# A helical minibinder against a DUF5133 domain-containing protein

The surface that this binder covered on its target, a DUF5133 domain-containing protein, was largely helical, with small hydrophobic side chains lying among charged and polar ones. The 66-residue minibinder laid two helices across it.

Target sequence: MLMAHPTVLADLLQQYEVLRARHAQEGGAQLLQRLSDVSYTLCVATGTRDIDDALPAARRRLSGARSEEHAVGADRYEPTT

Starting binder: SDEDDDDDAAIKRNKRYLQIEGDYDVEEARKAGNDEEAEEYKEYFEEAIKEFERRTKAWKAAKKAQ

Binder helix 1 ran from target Q30 and R34 toward target V8 and H5, while helix 2 followed target V44, Y40, D37 and Q33. All structures were predicted, and every outcome was computed from their interfaces rather than measured. Each round edited the parent sequence, the best design up to that point.

## Round 1: D35->E + W59->Y

In helix 2, binder D35 had no stable partner on the target, whereas W59 lay against target A29, Q30 and Q33. The pair came out ahead in the prediction and was carried forward.

E35 also stayed clear of the target. The smaller Y59 touched only target Q33, and binder R55 now leaned on target Y40. A trimmer ring may have let the helix settle differently, but neither edit was tested alone.

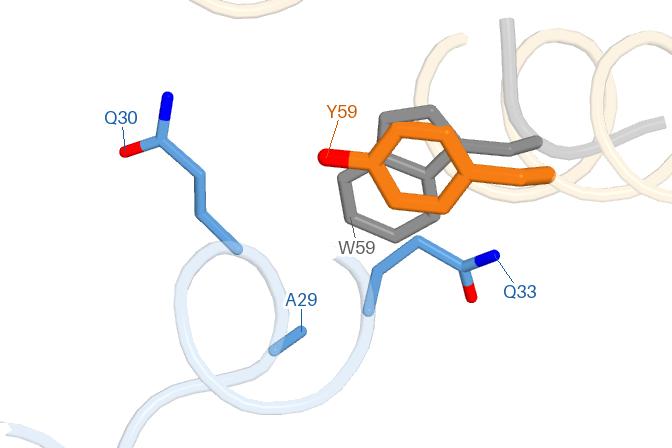
W59->Y beside target A29, Q30 and Q33, with the old side chain gray, the new one orange and target residues blue. These views use one predicted model apiece and draw its polar contacts as dashes; the description keeps to bonds found in a majority of the models.

## Round 2: E21->Q + Y59->L

Binder E21 touched target A45 and formed a salt bridge with target R61, while Y59 rested on target Q33. Predicted binding was far weaker, and the parent sequence stood.

Both replacements kept their packing partners, but neutral Q21 lost the salt bridge. Binder N14 let go of target D37 and T41, and E51 of target Y40, although R55 reached target S36. The missing charge, the missing ring or both could have been responsible.

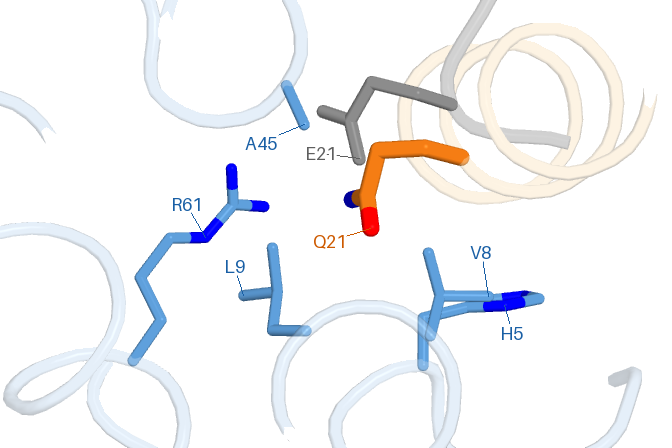
E21->Q among target H5, V8, A45 and R61.

## Round 3: F52->L

Binder F52, in helix 2, lay over target D37 and Y40. Leucine brought a predicted loss and was dropped.

L52 met the same residues, and some packing was added elsewhere, but the hydrogen bonds from binder N14 to target T41 and from the binder A48 backbone to target Y40 disappeared. The broad, flat ring probably held the helices at a spacing that suited those bonds.

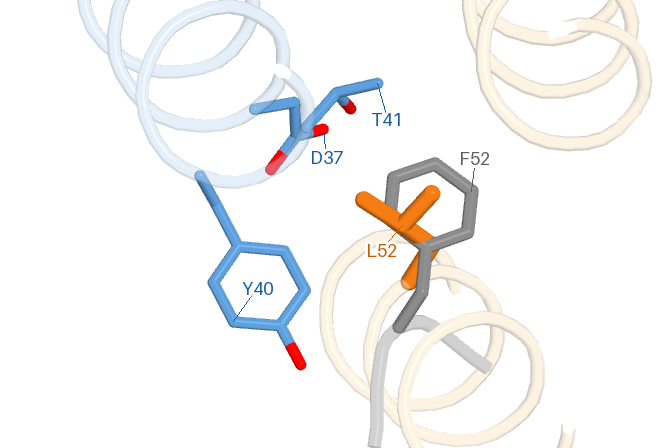
F52->L against target D37, Y40 and T41.

## Round 4: Y17->H + F45->L

In helix 1, binder Y17 nestled against target V8, D11 and L12 and hydrogen-bonded to that aspartate. F45, in helix 2, touched target V44. Computed binding went down sharply, so neither edit was kept.

H17 preserved the tyrosine's contacts, but L45 fell away from the target, and binder Y44 lost its hydrogen bond to the target V44 backbone. This suggested a loosened grip around that valine, without excluding a cost from histidine.

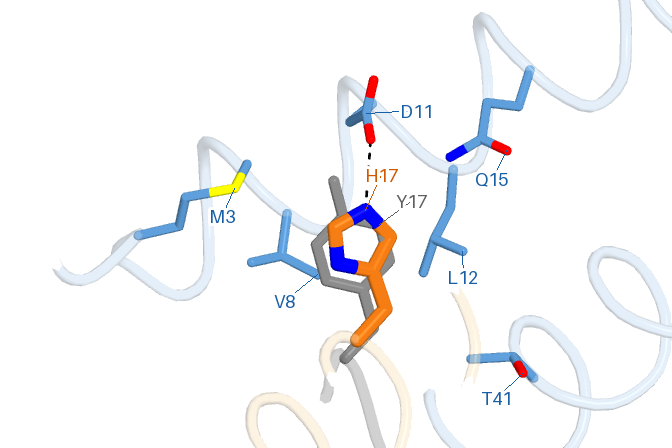
Y17->H near target M3, V8, D11 and L12.

## Round 5: F45->Y

This edit added a hydroxyl to binder F45, whose ring met target V44. The variant was superior by the score and became the parent sequence.

Y45 held the same contact, while binder E21 gained a hydrogen bond to target H5 and packing against target V8. The hydroxyl showed no bond of its own to the target, so its benefit was probably indirect.

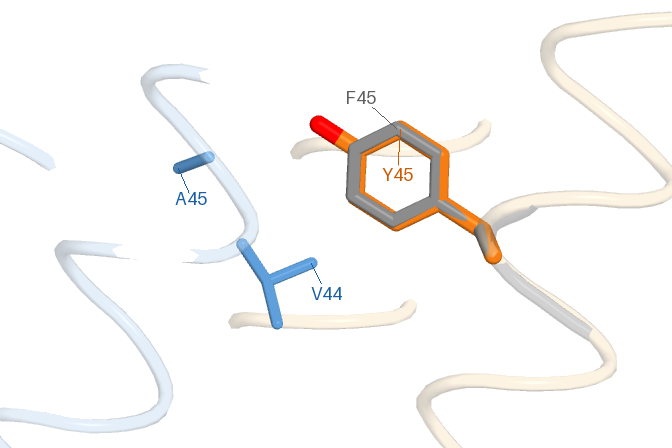
F45->Y beside target V44 and A45, with the old binder laid onto the new pose.

## Round 6: Y17->T

Binder Y17 now spanned target M3, V8, D11 and L12, still hydrogen-bonding to the aspartate. Threonine came out behind in the prediction and was set aside.

T17 touched target V8, L12 and T41 but reached neither M3 nor D11. Binder R13 formed a salt bridge with target D11, apparently too little compensation in this setting for the lost ring and hydrogen bond.

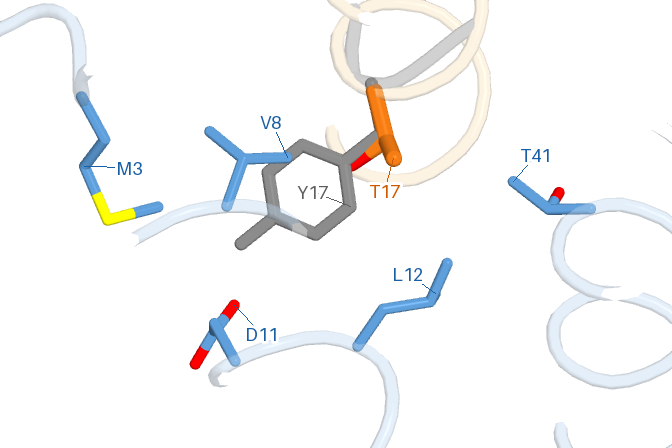
Y17->T among target M3, V8, D11, L12 and T41.

## Round 7: E21->L

Binder E21 sat against target H5, V8 and A45, with a hydrogen bond to the histidine. Predicted binding was essentially unchanged with leucine, and the parent sequence remained.

L21 kept these neighbors without the hydrogen bond, suggesting that nonpolar packing could stand in for the polar interaction.

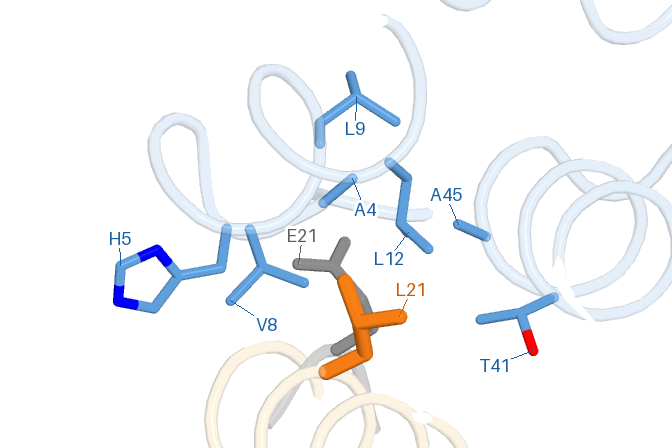
E21->L facing target H5, V8 and A45.

## Round 8: N34->D

Binder N34 lay in a loop and made no lasting target contact. The edit finished about level by the score and was not adopted. D34 likewise had no partner, so its charge was presumably too remote to matter.

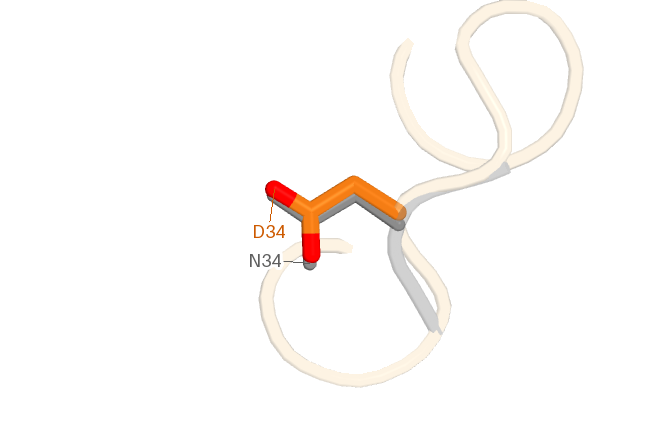
N34->D, with no target residue near enough to draw.

## Round 9: Y17->T + E21->L

These edits together replaced the binder side chains that hydrogen-bonded to target D11 and H5. The prediction showed neither a clear gain nor a loss, leaving the parent sequence in place.

The binder shifted, with T17 on target L12 and L21 on target V8 and A45. Binder R13 engaged target D11 and Q15, and N14 bonded to the target D37 backbone, while D25 lost its salt bridge to target R61. The new placement may have absorbed the penalty that threonine carried alone.

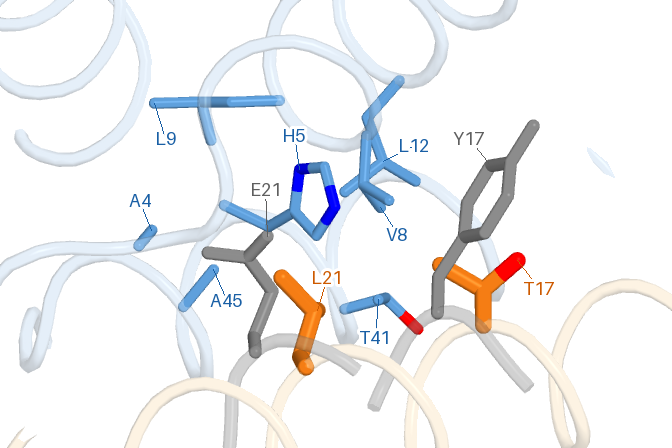
Y17->T + E21->L near target H5, V8, L12 and A45.

## Round 10: E21->L + E40->K

Binder E21 contacted target H5, V8 and A45, whereas E40 in helix 2 lay outside the interface. Computed binding held roughly steady, and the pair was not retained.

K40 found no partner. In a shifted pose, L21 added target A4, and binder I20 and Y24 spread further over the target's N-terminal segment. This packing may have offset the loss of the bridge from binder D25 to target R61.

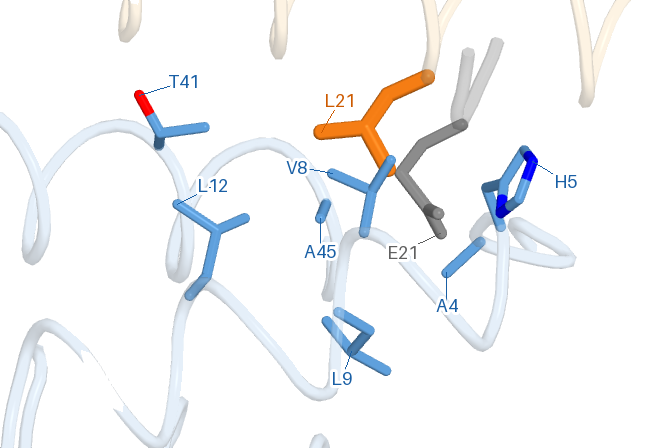
E21->L alongside target A4, H5, V8 and A45.

## Round 11: D7->E + E21->M

Early in helix 1, binder D7 hydrogen-bonded to target Q30 and paired with target R34. Farther along, E21 bonded to target H5. The variant roughly tied with the parent sequence in the prediction and did not replace it.

E7 kept only packing against target Q30, and M21 lay on target V8, L12 and A45. The binder again moved, trading the bridge to target R61 for packing on target M3, A4 and H5, in what seemed an even exchange.

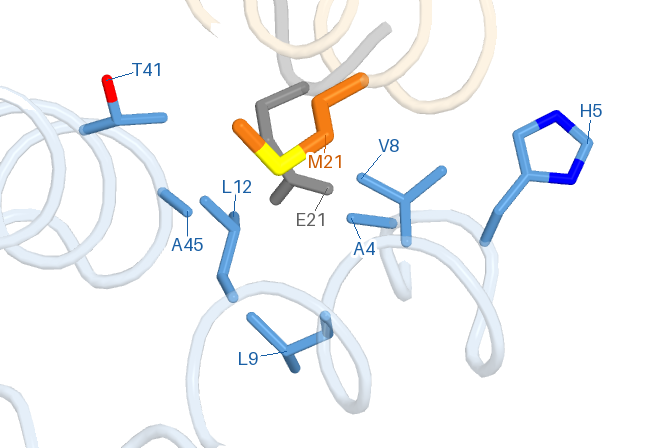
E21->M amid target H5, V8, L12 and A45.

## Round 12: N14->R

Binder N14, midway along helix 1, rested against target D37. Arginine caused a large predicted loss and was rejected.

The variant could not be placed reliably on the target, so its contacts were unknown. Although arginine can pair with aspartate, its long side chain may not have fitted here.

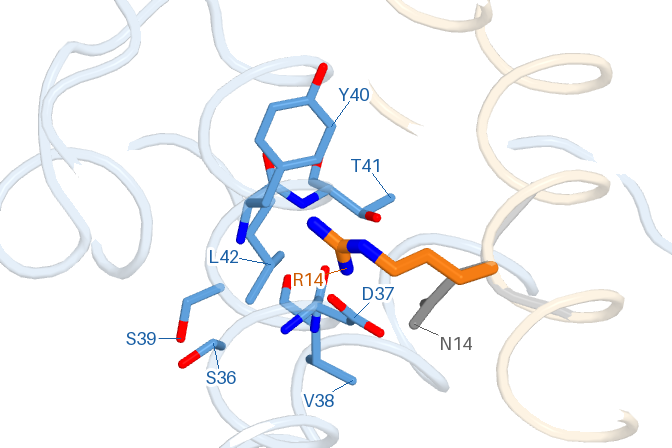
N14->R near target D37, V38 and T41, with the variant laid onto the earlier design's pose.

## Round 13: A48->N + R55->I

Binder A48 touched target V44 and made a backbone hydrogen bond to target Y40. Binder R55 lay on that same tyrosine and formed a salt bridge with target D37. The variant was far inferior by the score and was discarded.

No dependable arrangement of the complex emerged. Asparagine may have crowded a close approach, and isoleucine could not supply the salt bridge, but the two effects were not separated.

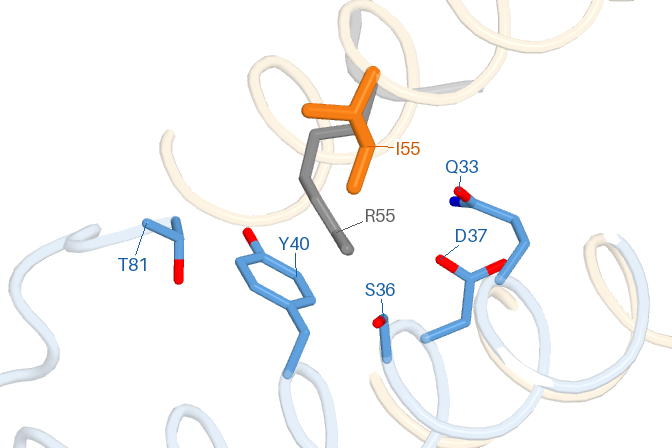
R55->I near target Q33, S36, D37 and Y40, with the variant overlaid on the earlier design's pose.

## Round 14: K60->L

Binder K60, late in helix 2, had no regular contact with the target. Predicted binding hardly moved, and lysine stayed. L60 also made no contact, which probably left its hydrophobic surface nothing to contribute.

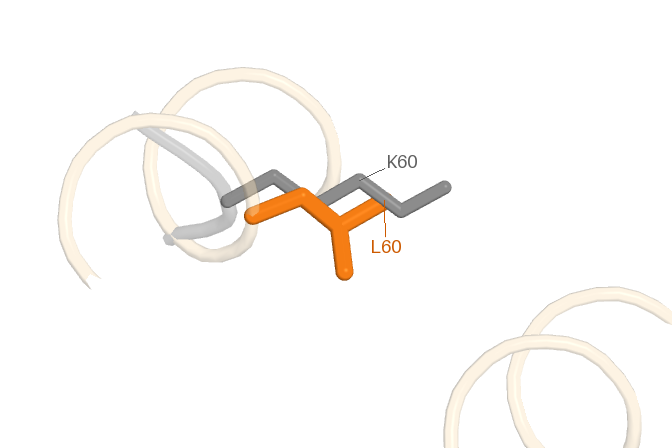
K60->L, with no target residue within drawing range.

## Round 15: A10->V + Y17->M

Binder A10 touched target R34, and Y17 covered target M3, V8, D11 and L12. The pair came out far behind in the prediction and went no further.

V10 still met target R34, but the backbone hydrogen bond between binder D6 and that arginine was lost. M17 gave up target M3 and the hydrogen bond to target D11. Valine's bulk and methionine's lack of a hydroxyl were both plausible causes.

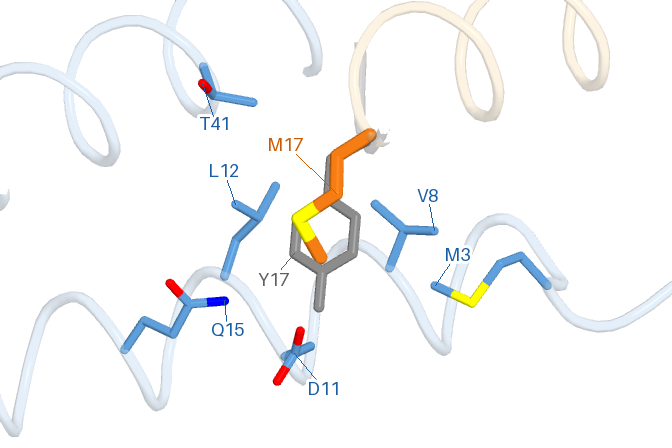
Y17->M beside target M3, V8, D11 and L12.

## Round 16: Y17->F + E37->D

One edit removed the hydroxyl of binder Y17, which bonded to target D11. The other shortened binder E37, a helix 2 residue off the interface. Computed binding went down steeply, and the parent sequence was kept.

F17 touched target D11 and L12 but lost the hydrogen bond, along with target M3 and V8. Binder E21 left target V8 and paired with target R61. Since binder D37 made no contact, the missing hydroxyl was the likelier cause, though it was not isolated.

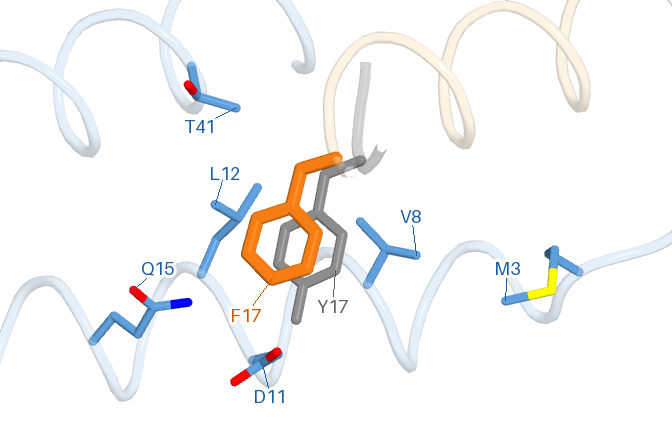
Y17->F near target M3, V8, D11, L12 and Q15.

## Round 17: D6->E + Y44->M

Binder D6 made a backbone hydrogen bond to target R34, while Y44 lay against target V44 and bonded to its backbone. The result was about even by the score, and neither edit was carried forward.

E6 formed a salt bridge with target R34 as binder D7 and A10 lost hold of it. M44 only grazed target V44, and binder E21 picked up target L9. These gains and losses may have cancelled.

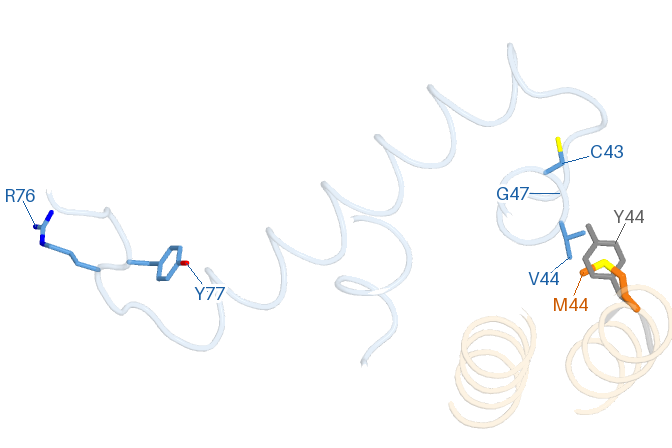
Y44->M near target C43, V44 and G47.

## The final design and what the target favored

The best design was that of round 5, carrying D35->E + F45->Y + W59->Y. Its predicted binding was far stronger than that of the start, and its interface was modelled with confidence.

Final binder: SDEDDDDDAAIKRNKRYLQIEGDYDVEEARKAGNEEEAEEYKEYYEEAIKEFERRTKAYKAAKKAQ

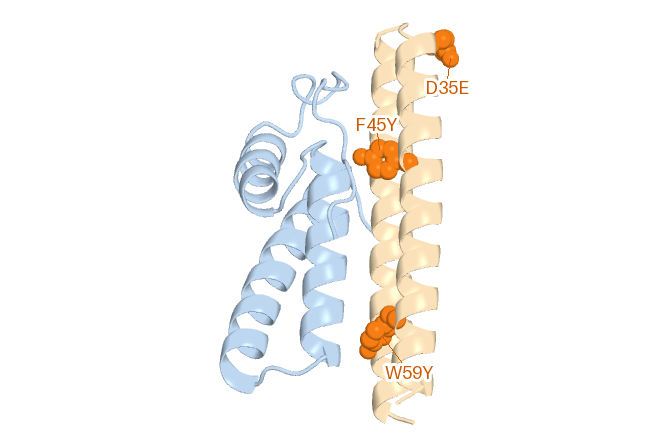
The final complex, with the target pale blue, the binder pale orange and side chains that differ from the start as orange spheres.

On binder helix 1, the predictions favored tyrosine at 17, with its ring over target M3, V8 and L12 and a hydrogen bond to target D11. Every variant that replaced it fell behind, except when threonine came with leucine at 21. Position 14 preferred compact asparagine to arginine. Position 21 was more permissive, accepting glutamate, leucine or, in a paired edit, methionine against target V8 and A45. Acidic residues near the start of the helix complemented target R34.

On helix 2, the predictions favored aromatic rings, with tyrosine at 45 against target V44 and phenylalanine at 52 over target D37 and Y40. Leucine at 52 was a substitution to avoid, as was the joint replacement of small binder A48 and positively charged R55. Single edits away from the interface, at binder positions 34 and 60, offered no predicted gain.